# A helical minibinder against an isochorismatase family protein

The target was an isochorismatase family protein from an Alphaproteobacteria bacterium.

Target sequence: MYENNVLLIIDVQEKLAPTIEKPEMCLNAIVQLVKGASILDIPVFISEHCREKIGPTVSEIIDSCAIKPSVFAKTSFSCFSDFETNFGKQMSKKAVLVIAGMETHVCVFQSILDFINAGYECMLAVDATASHKSIDQEMAISTLQSVGVKLTTVEALLFYWMRTAQHPKFKNILKLVKDSKKKSIST

Starting design: QEAEVQKTKAEFNATYRNWLEQRIAGNQKEADETGSGEDRKYYLDKKRELEEMLKRLEEAEAAD

Structure prediction before any mutation:
């Protein structure tokens, strides 16, 4: 079902984001996803791990939200407990958590396992997540798929949310996709 | 510790409520401007979805 989707951005913070493999590509994908969610009225939630040590969420992500998003803190690798404390009672039992962020094999991985075990449906945008090393990322994604996480990409997800080229926001999303391809070619 | 958790949760809920209310109003406005057809249906369906999210938020706040 295309309803009850929420976007969860995990730990895309100033001191962590530069340390992953191909950080500019990953950040651009996350920014595209957040901008698309904003256009399509998909709620965005953002986790921050130890903000005092790792810094705030990268400003480009926050600035891509037309309206201030909800941000929550955590000190565990998994964001599940803190998410449940802040949002658990208000989440639909039919919610679909669309997940992006870093690192794929640590906070993203452990969070998704906890969400699946608690009965959430999860989708992972594989181009909007990364680890320090490709092998850690690849193995984490493979394991998550084996336990029922649906894998997607940012572009596939944006078109999935629209369903049709007759969607009233189609031109807005198409421009977003074209702008992202232009930026990717240039770099 | 519980006082800090309740303050943080209240801030979270206020931010989320603000987003929901703005997008509910925005979709109603788009529906009114569209008049009829598939676009109007999209905006009203999205508004209804957001209203259900707001209802769940209000129920969660009342339970606290």
């Amino acid at each position: 079902m295309y309803e009850n989707n929420v976007l969860l951005i995990i730990d895309v913070q100033e001191k962590l984001a530069p340390t992953i493999e191909k950080p500019e590509m990953c950040l651009n994908a996350i920014v595209q996803l957040v901008k698309g969610a904003s256009i399509l009225d998909i709620p965005v939630f953002i986790s921050e791990h130890c903000r005092e040590k790792i810094g705030p969420t990268v400003s480009e992500i926050i600035d891509s939200c037309a309206i201030k998003p909800s941000v929550f803190a955590k000190t565990s690798f998994s964001c599940f407990s803190d998410f449940e404390t802040n949002f658990g009672k208000q989440m639909s039992k039919k919610a679909v958590l669309v997940i992006a962020g870093m690192e794929t094999h640590v906070c993203v991985f452990q969070s998704i396992l906890d969400f699946i075990n608690a009965g959430y449906e999860c989708m992972l945008a594989v181009d909007a997540t990364a680890s320090h090393k490709s092998i850690d990322q690849e193995m984490a994604i493979s394991t998550l798929q084996s336990v029922g996480v649906k894998l997607t990409t940012v572009e596939a997800l944006l078109f999935y949310w629209m369903r049709t080229a007759q969607h009233p926001k189609f031109k807005n999303i198409l421009k977003l996709v074209k702008d992202s391809k232009k930026k990717s070619i240039s770099t | 510790q519980e006082a800090e958790v309740q303050k943080t949760k209240a801030e979270f809920n206020a931010t989320y409520r603000n987003w929901l209310e703005q997008r509910i109003a925005g979709n109603q406005k788009e529906a009114d401007e569209t008049g009829s057809g598939e676009d109007r249906k999209y905006y009203l369906d999205k508004k209804r979805e957001l209203e259900e999210m707001l209802k769940r938020l209000e129920e969660a706040e009342a339970a606290d």

The binder's two helices lay across a site built from the target's N-terminus, strand residues such as F45 and F72, the stretches around D41 and I67, the helix at T85 to Q90, and the loop at Q166 to K169. Every structure and every effect on binding was computed, and none was measured. Each mutant was made from, and compared with, the best design so far, called the incumbent.

1. Predicted binding after E49->L was about the same. The glutamate, on helix 2, had rested against target E3 and hydrogen-bonded to the backbone of target N4. Leucine kept only the E3 contact, and binder R56 also lost its bond to the target Q90 backbone. Neither bond seemed essential. The starting design remained the incumbent.

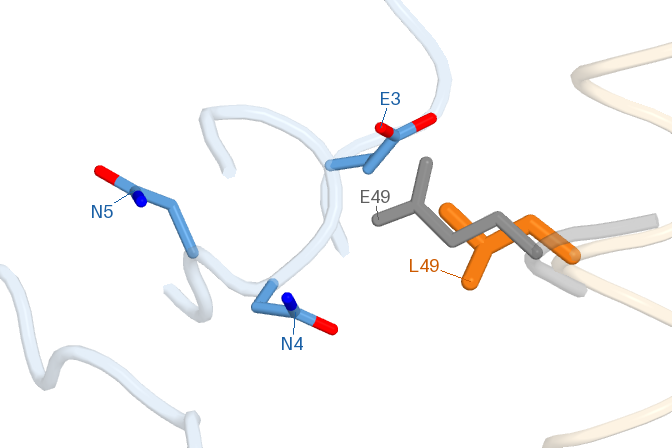
E49->L beside target E3, N4 and N5, with the old side chain gray, the new one orange and target residues blue. Dashes in these pictures mark polar contacts in a single prediction; the text counts only contacts that most of the models share.

2. With R56->A in the binder, binding was predicted to weaken greatly. This helix 2 arginine had lain along target Q90 and S92, bonding to the Q90 backbone. With alanine, the binder could not be placed reliably. Since losing the bond had been tolerated in mutant 1, the side chain's long reach probably mattered too. The swap was dropped.

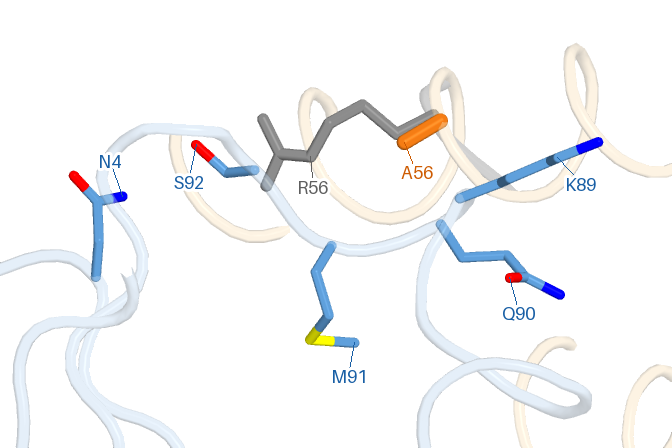
R56->A with target K89, Q90, M91 and S92.

3. The modelled complex suggested that L57->V left binding essentially unchanged. Both side chains touched target Q90 from helix 2, so a smaller aliphatic residue apparently sufficed. The incumbent stayed.

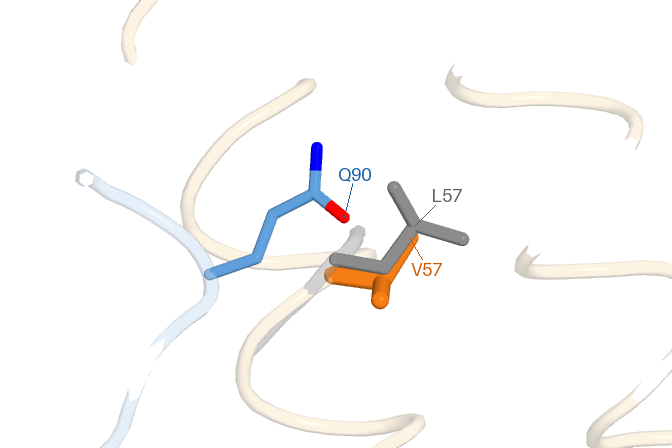
L57->V next to target Q90.

4. For F12->V/W19->V/A60->Y, the computed result was a large loss. On helix 1, F12 had nestled against target V71, F72 and F87, and W19 had covered target D41, I42, P43 and I67. On helix 2, A60 had sat against target K89 and Q90. No dependable binding arrangement emerged. Shrinking the aromatics could have left hollows, and tyrosine could have crowded the surface, but these effects were inseparable. None of the swaps was kept.

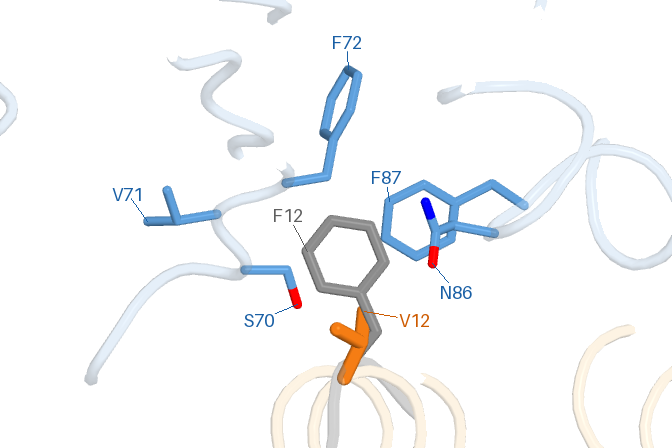
F12->V, laid onto the earlier design's pose, with target S70, V71, F72, N86 and F87.

5. Predicted binding after F12->Y/N13->E/R56->Y was weaker. Y12 still met target F72, N86 and F87 but no longer S70 or V71. E13 preserved the asparagine's hydrogen bond to target Q90, while Y56 touched target Q90 and S92 without the backbone bond. A hydroxyl may have suited the largely nonpolar patch at position 12 poorly, though no swap could be singled out. The incumbent held.

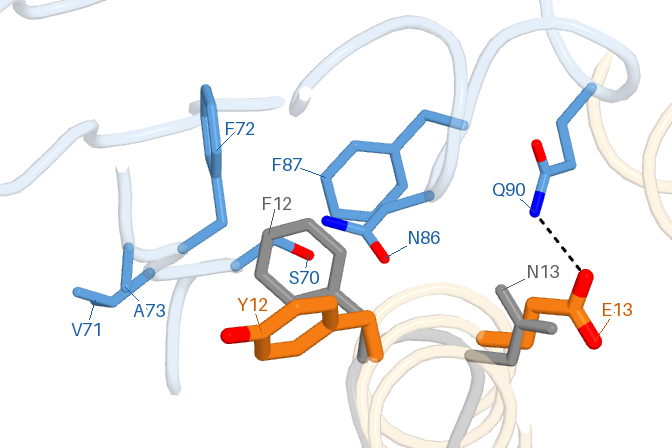
F12->Y and N13->E with target S70, V71, F72, N86, F87 and Q90.

6. With M53->R introduced, binding was expected to improve. The helix 2 methionine had only leaned on target P43. Arginine kept that contact and added a hydrogen bond to the target N5 backbone, and binder Y16 also reached P43. A long stem with a hydrogen-bonding tip plausibly suited this spot, even though binder N13 and E49 lost their bonds and F12 left target S70. This mutant became the incumbent.

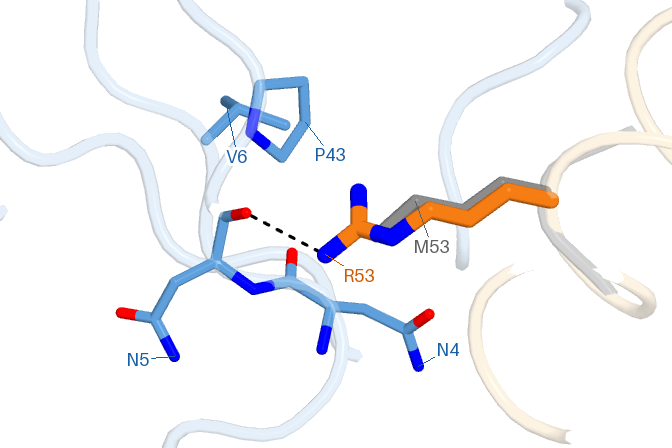
M53->R among target N4, N5, V6 and P43.

7. The model suggested that R23->W loosened binding drastically. From helix 1, arginine had formed a salt bridge with target D41 and lain against target I67. Tryptophan, bulky and uncharged, could not replace that charge pairing, a likely reason why no convincing complex was found. Arginine stayed.

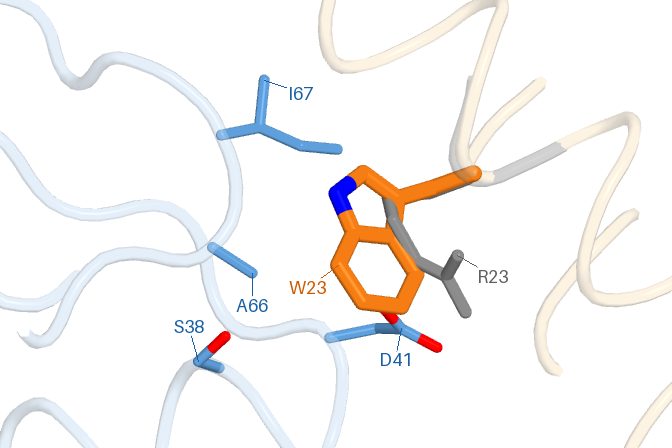
R23->W, laid onto the earlier design's pose, with target S38, D41, A66 and I67.

8. For W19->F, the prediction was a gain over the incumbent. Phenylalanine gave up the contact with target I42 but kept D41, P43 and I67, while binder L57 settled back against target Q90. The smaller ring may have let the helices seat more comfortably. This became the new incumbent, carrying R53 with it.

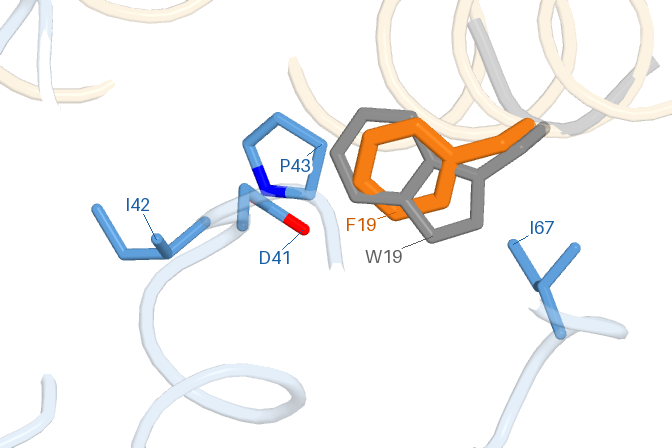
W19->F against target D41, I42, P43 and I67.

9. Modelled binding after T15->P was about the same. Threonine had rested on target K68, whereas proline only grazed target K68, P69 and S70, and binder F12 lost touch with target F72 and F87. Proline also tends to disrupt helices, so the tolerance had no obvious explanation. The swap was not adopted.

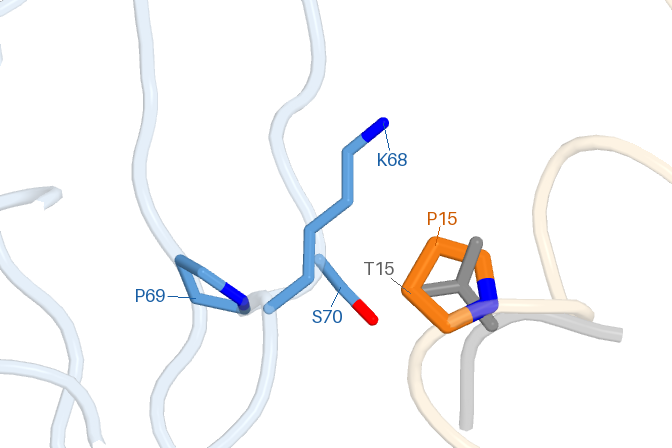
T15->P near target K68, P69 and S70.

10. With K9->R in helix 1, binding was predicted to weaken. In the incumbent, lysine merely brushed target T85 and N86, while arginine hydrogen-bonded to the T85 backbone. These contacts did not account for the loss, and the incumbent was retained.

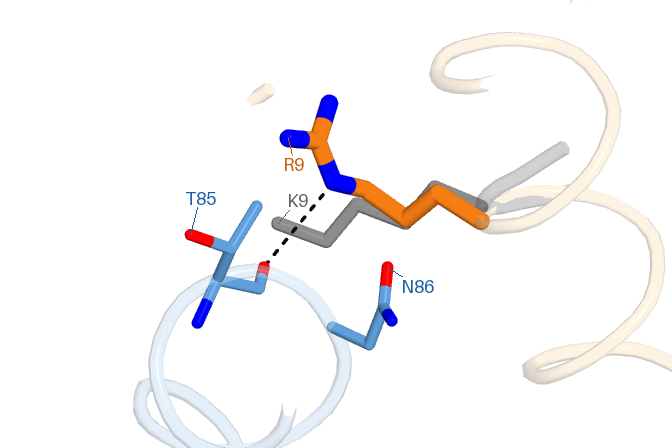
K9->R beside target T85 and N86.

11. The computed complex suggested that A63->E made little difference to binding. At the end of helix 2, both residues only skimmed target K89. Glutamate offered a complementary charge, but no salt bridge formed. Alanine was kept.

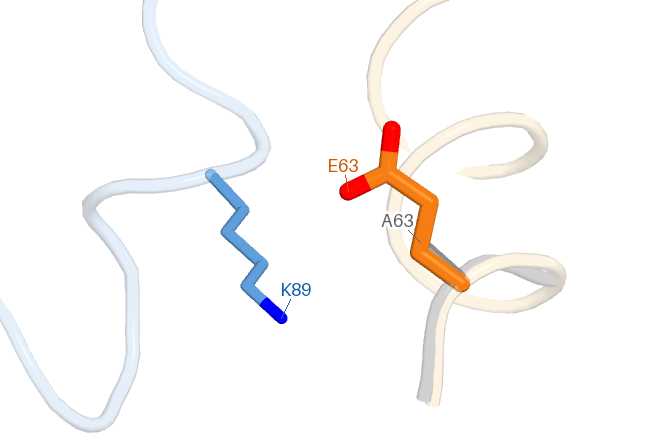
A63->E near target K89.

12. For F12->T/Y42->T/R56->T, the predicted result was a severe loss, with no trustworthy placement of the binder. F12 had engaged target F72, N86 and F87; Y42, on helix 2, target H167 and P168; and R56, target Q90 and S92. Threonine, short and a poor helix former, probably could not span these gaps, although the blame could not be divided. All three swaps were discarded.

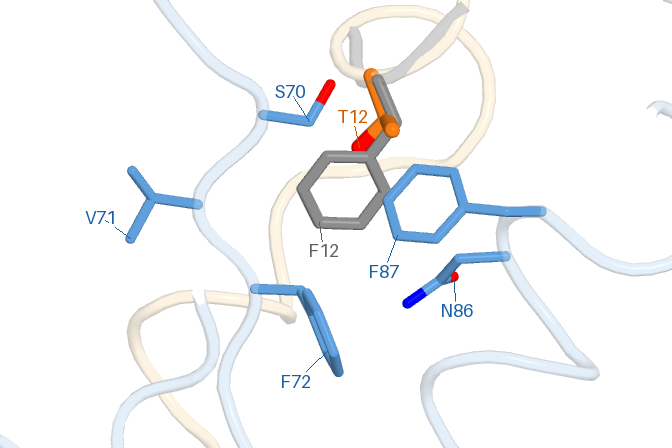
F12->T, laid onto the earlier design's pose, with target S70, V71, F72, N86 and F87.

13. Predicted binding after A60->K was far weaker, and the binder's position became uncertain. Alanine had fitted close against target K89 and Q90. Lysine presumably brought too much bulk, along with a like charge beside K89. Crowding would also fit mutant 4, which had tyrosine here. The incumbent stood.

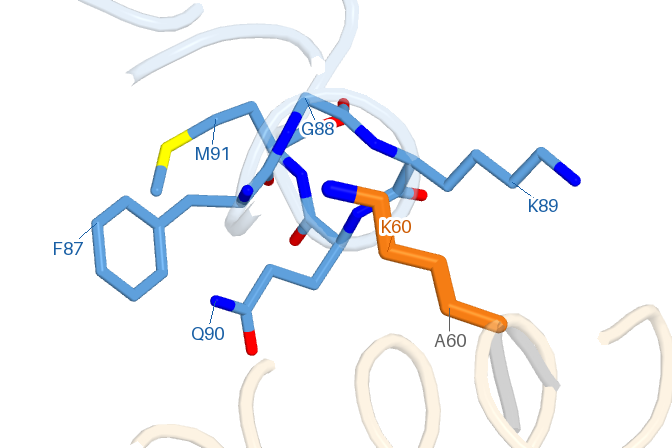
A60->K, laid onto the earlier design's pose, with target F87, G88, K89, Q90 and M91.

14. With Q22->R introduced, binding was expected to weaken. Both residues touched target I67 from helix 1, so the contacts left the decline unexplained, though the added charge found no partner. Glutamine remained.

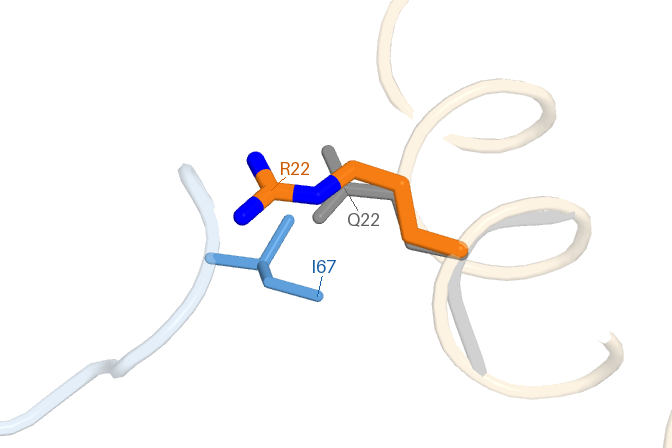
Q22->R against target I67.

15. The model suggested that E4->R/N27->T/R56->E loosened binding sharply. Binder position 4 made no lasting contact either way. T27 lost the asparagine's hydrogen bond to target D41, and E56 withdrew from target Q90, only brushing M91 and S92. Binder Y16 also left target Q90, and R53 lost a bond to the target E3 backbone. Removing R56 was a plausible cause, given mutant 2, but was not isolated here. The mutant was rejected.

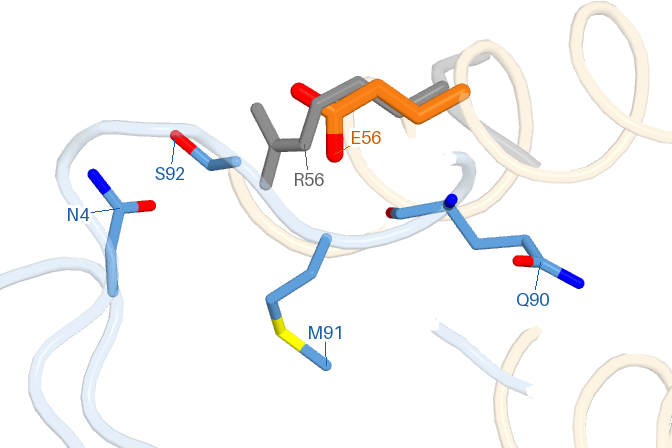
R56->E with target N4, Q90, M91 and S92.

16. For L57->F, the computed result was a large loss. Phenylalanine still touched target Q90, but binder Y16 lost its contact with that residue and R56 its backbone bond. Since valine had been tolerated, the ring's bulk probably disturbed its neighbours. Leucine stayed.

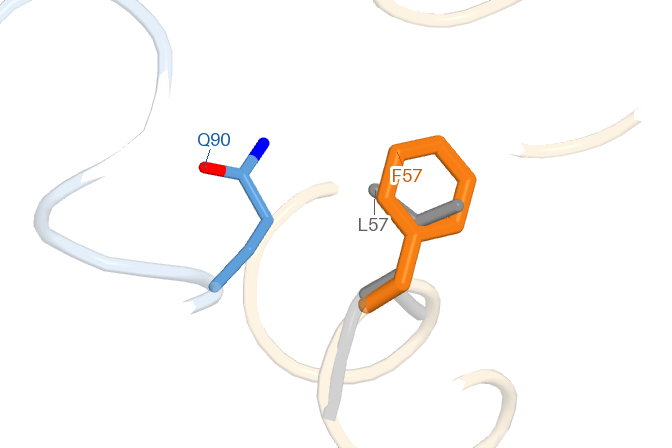
L57->F next to target Q90.

17. Predicted binding after V5->A/K9->R/D39->H was stronger. Binder position 5 stayed clear of the target. R9 bonded to the target T85 backbone and now also lay against T85 and N86. On helix 2, H39 kept the aspartate's contact with target P168 and added a hydrogen bond to the target Q166 backbone. Because K9->R alone had fared worse, the gain probably depended on the other swaps or on the combination. All three were carried forward.

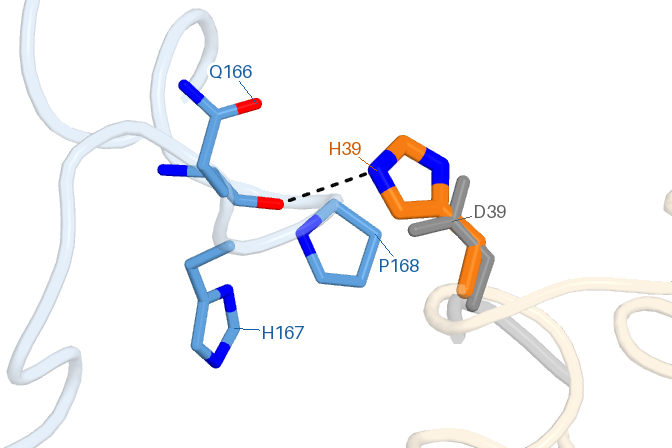
D39->H with target Q166, H167 and P168.

The best design overall was mutant 17, which combined V5->A/K9->R/W19->F/D39->H/M53->R. It had a confidently modelled interface and was predicted to bind far better than the start.

Final design: QEAEAQKTRAEFNATYRNFLEQRIAGNQKEADETGSGEHRKYYLDKKRELEERLKRLEEAEAAD

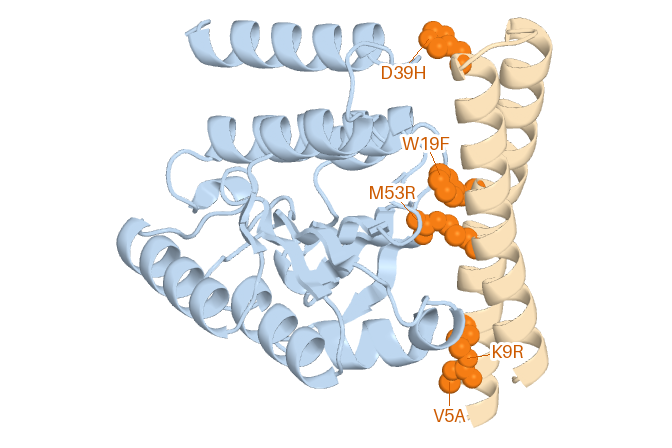
The whole final complex, with the target pale blue, the binder pale orange and side chains that differ from the start as orange spheres.

For this target, the predictions favored an aromatic core on helix 1, with F12 against target F72 and F87, Y16 against target P43, F45 and Q90, and phenylalanine rather than tryptophan at 19. The evidence for F12 came only from combined swaps, and Y16 was never varied. They also favored arginine at three binder positions: 23 to pair with target D41, 53 to reach the backbone of target E3 and N5, and 56 to extend toward target Q90 and S92. Binder H39, Y42 and Y43 covered the target's P168 loop, though none was tested alone.

Near target K89 and Q90, the predictions favored modest side chains, with leucine or valine at binder position 57 and alanine at 60. Positions 15, 49 and 63 tolerated the swaps tried. The changes to avoid were replacing R23 or R56, adding bulk at 57 or 60, and placing arginine at 22. An extra hydrogen bond, as K9->R alone showed, did not guarantee better predicted binding.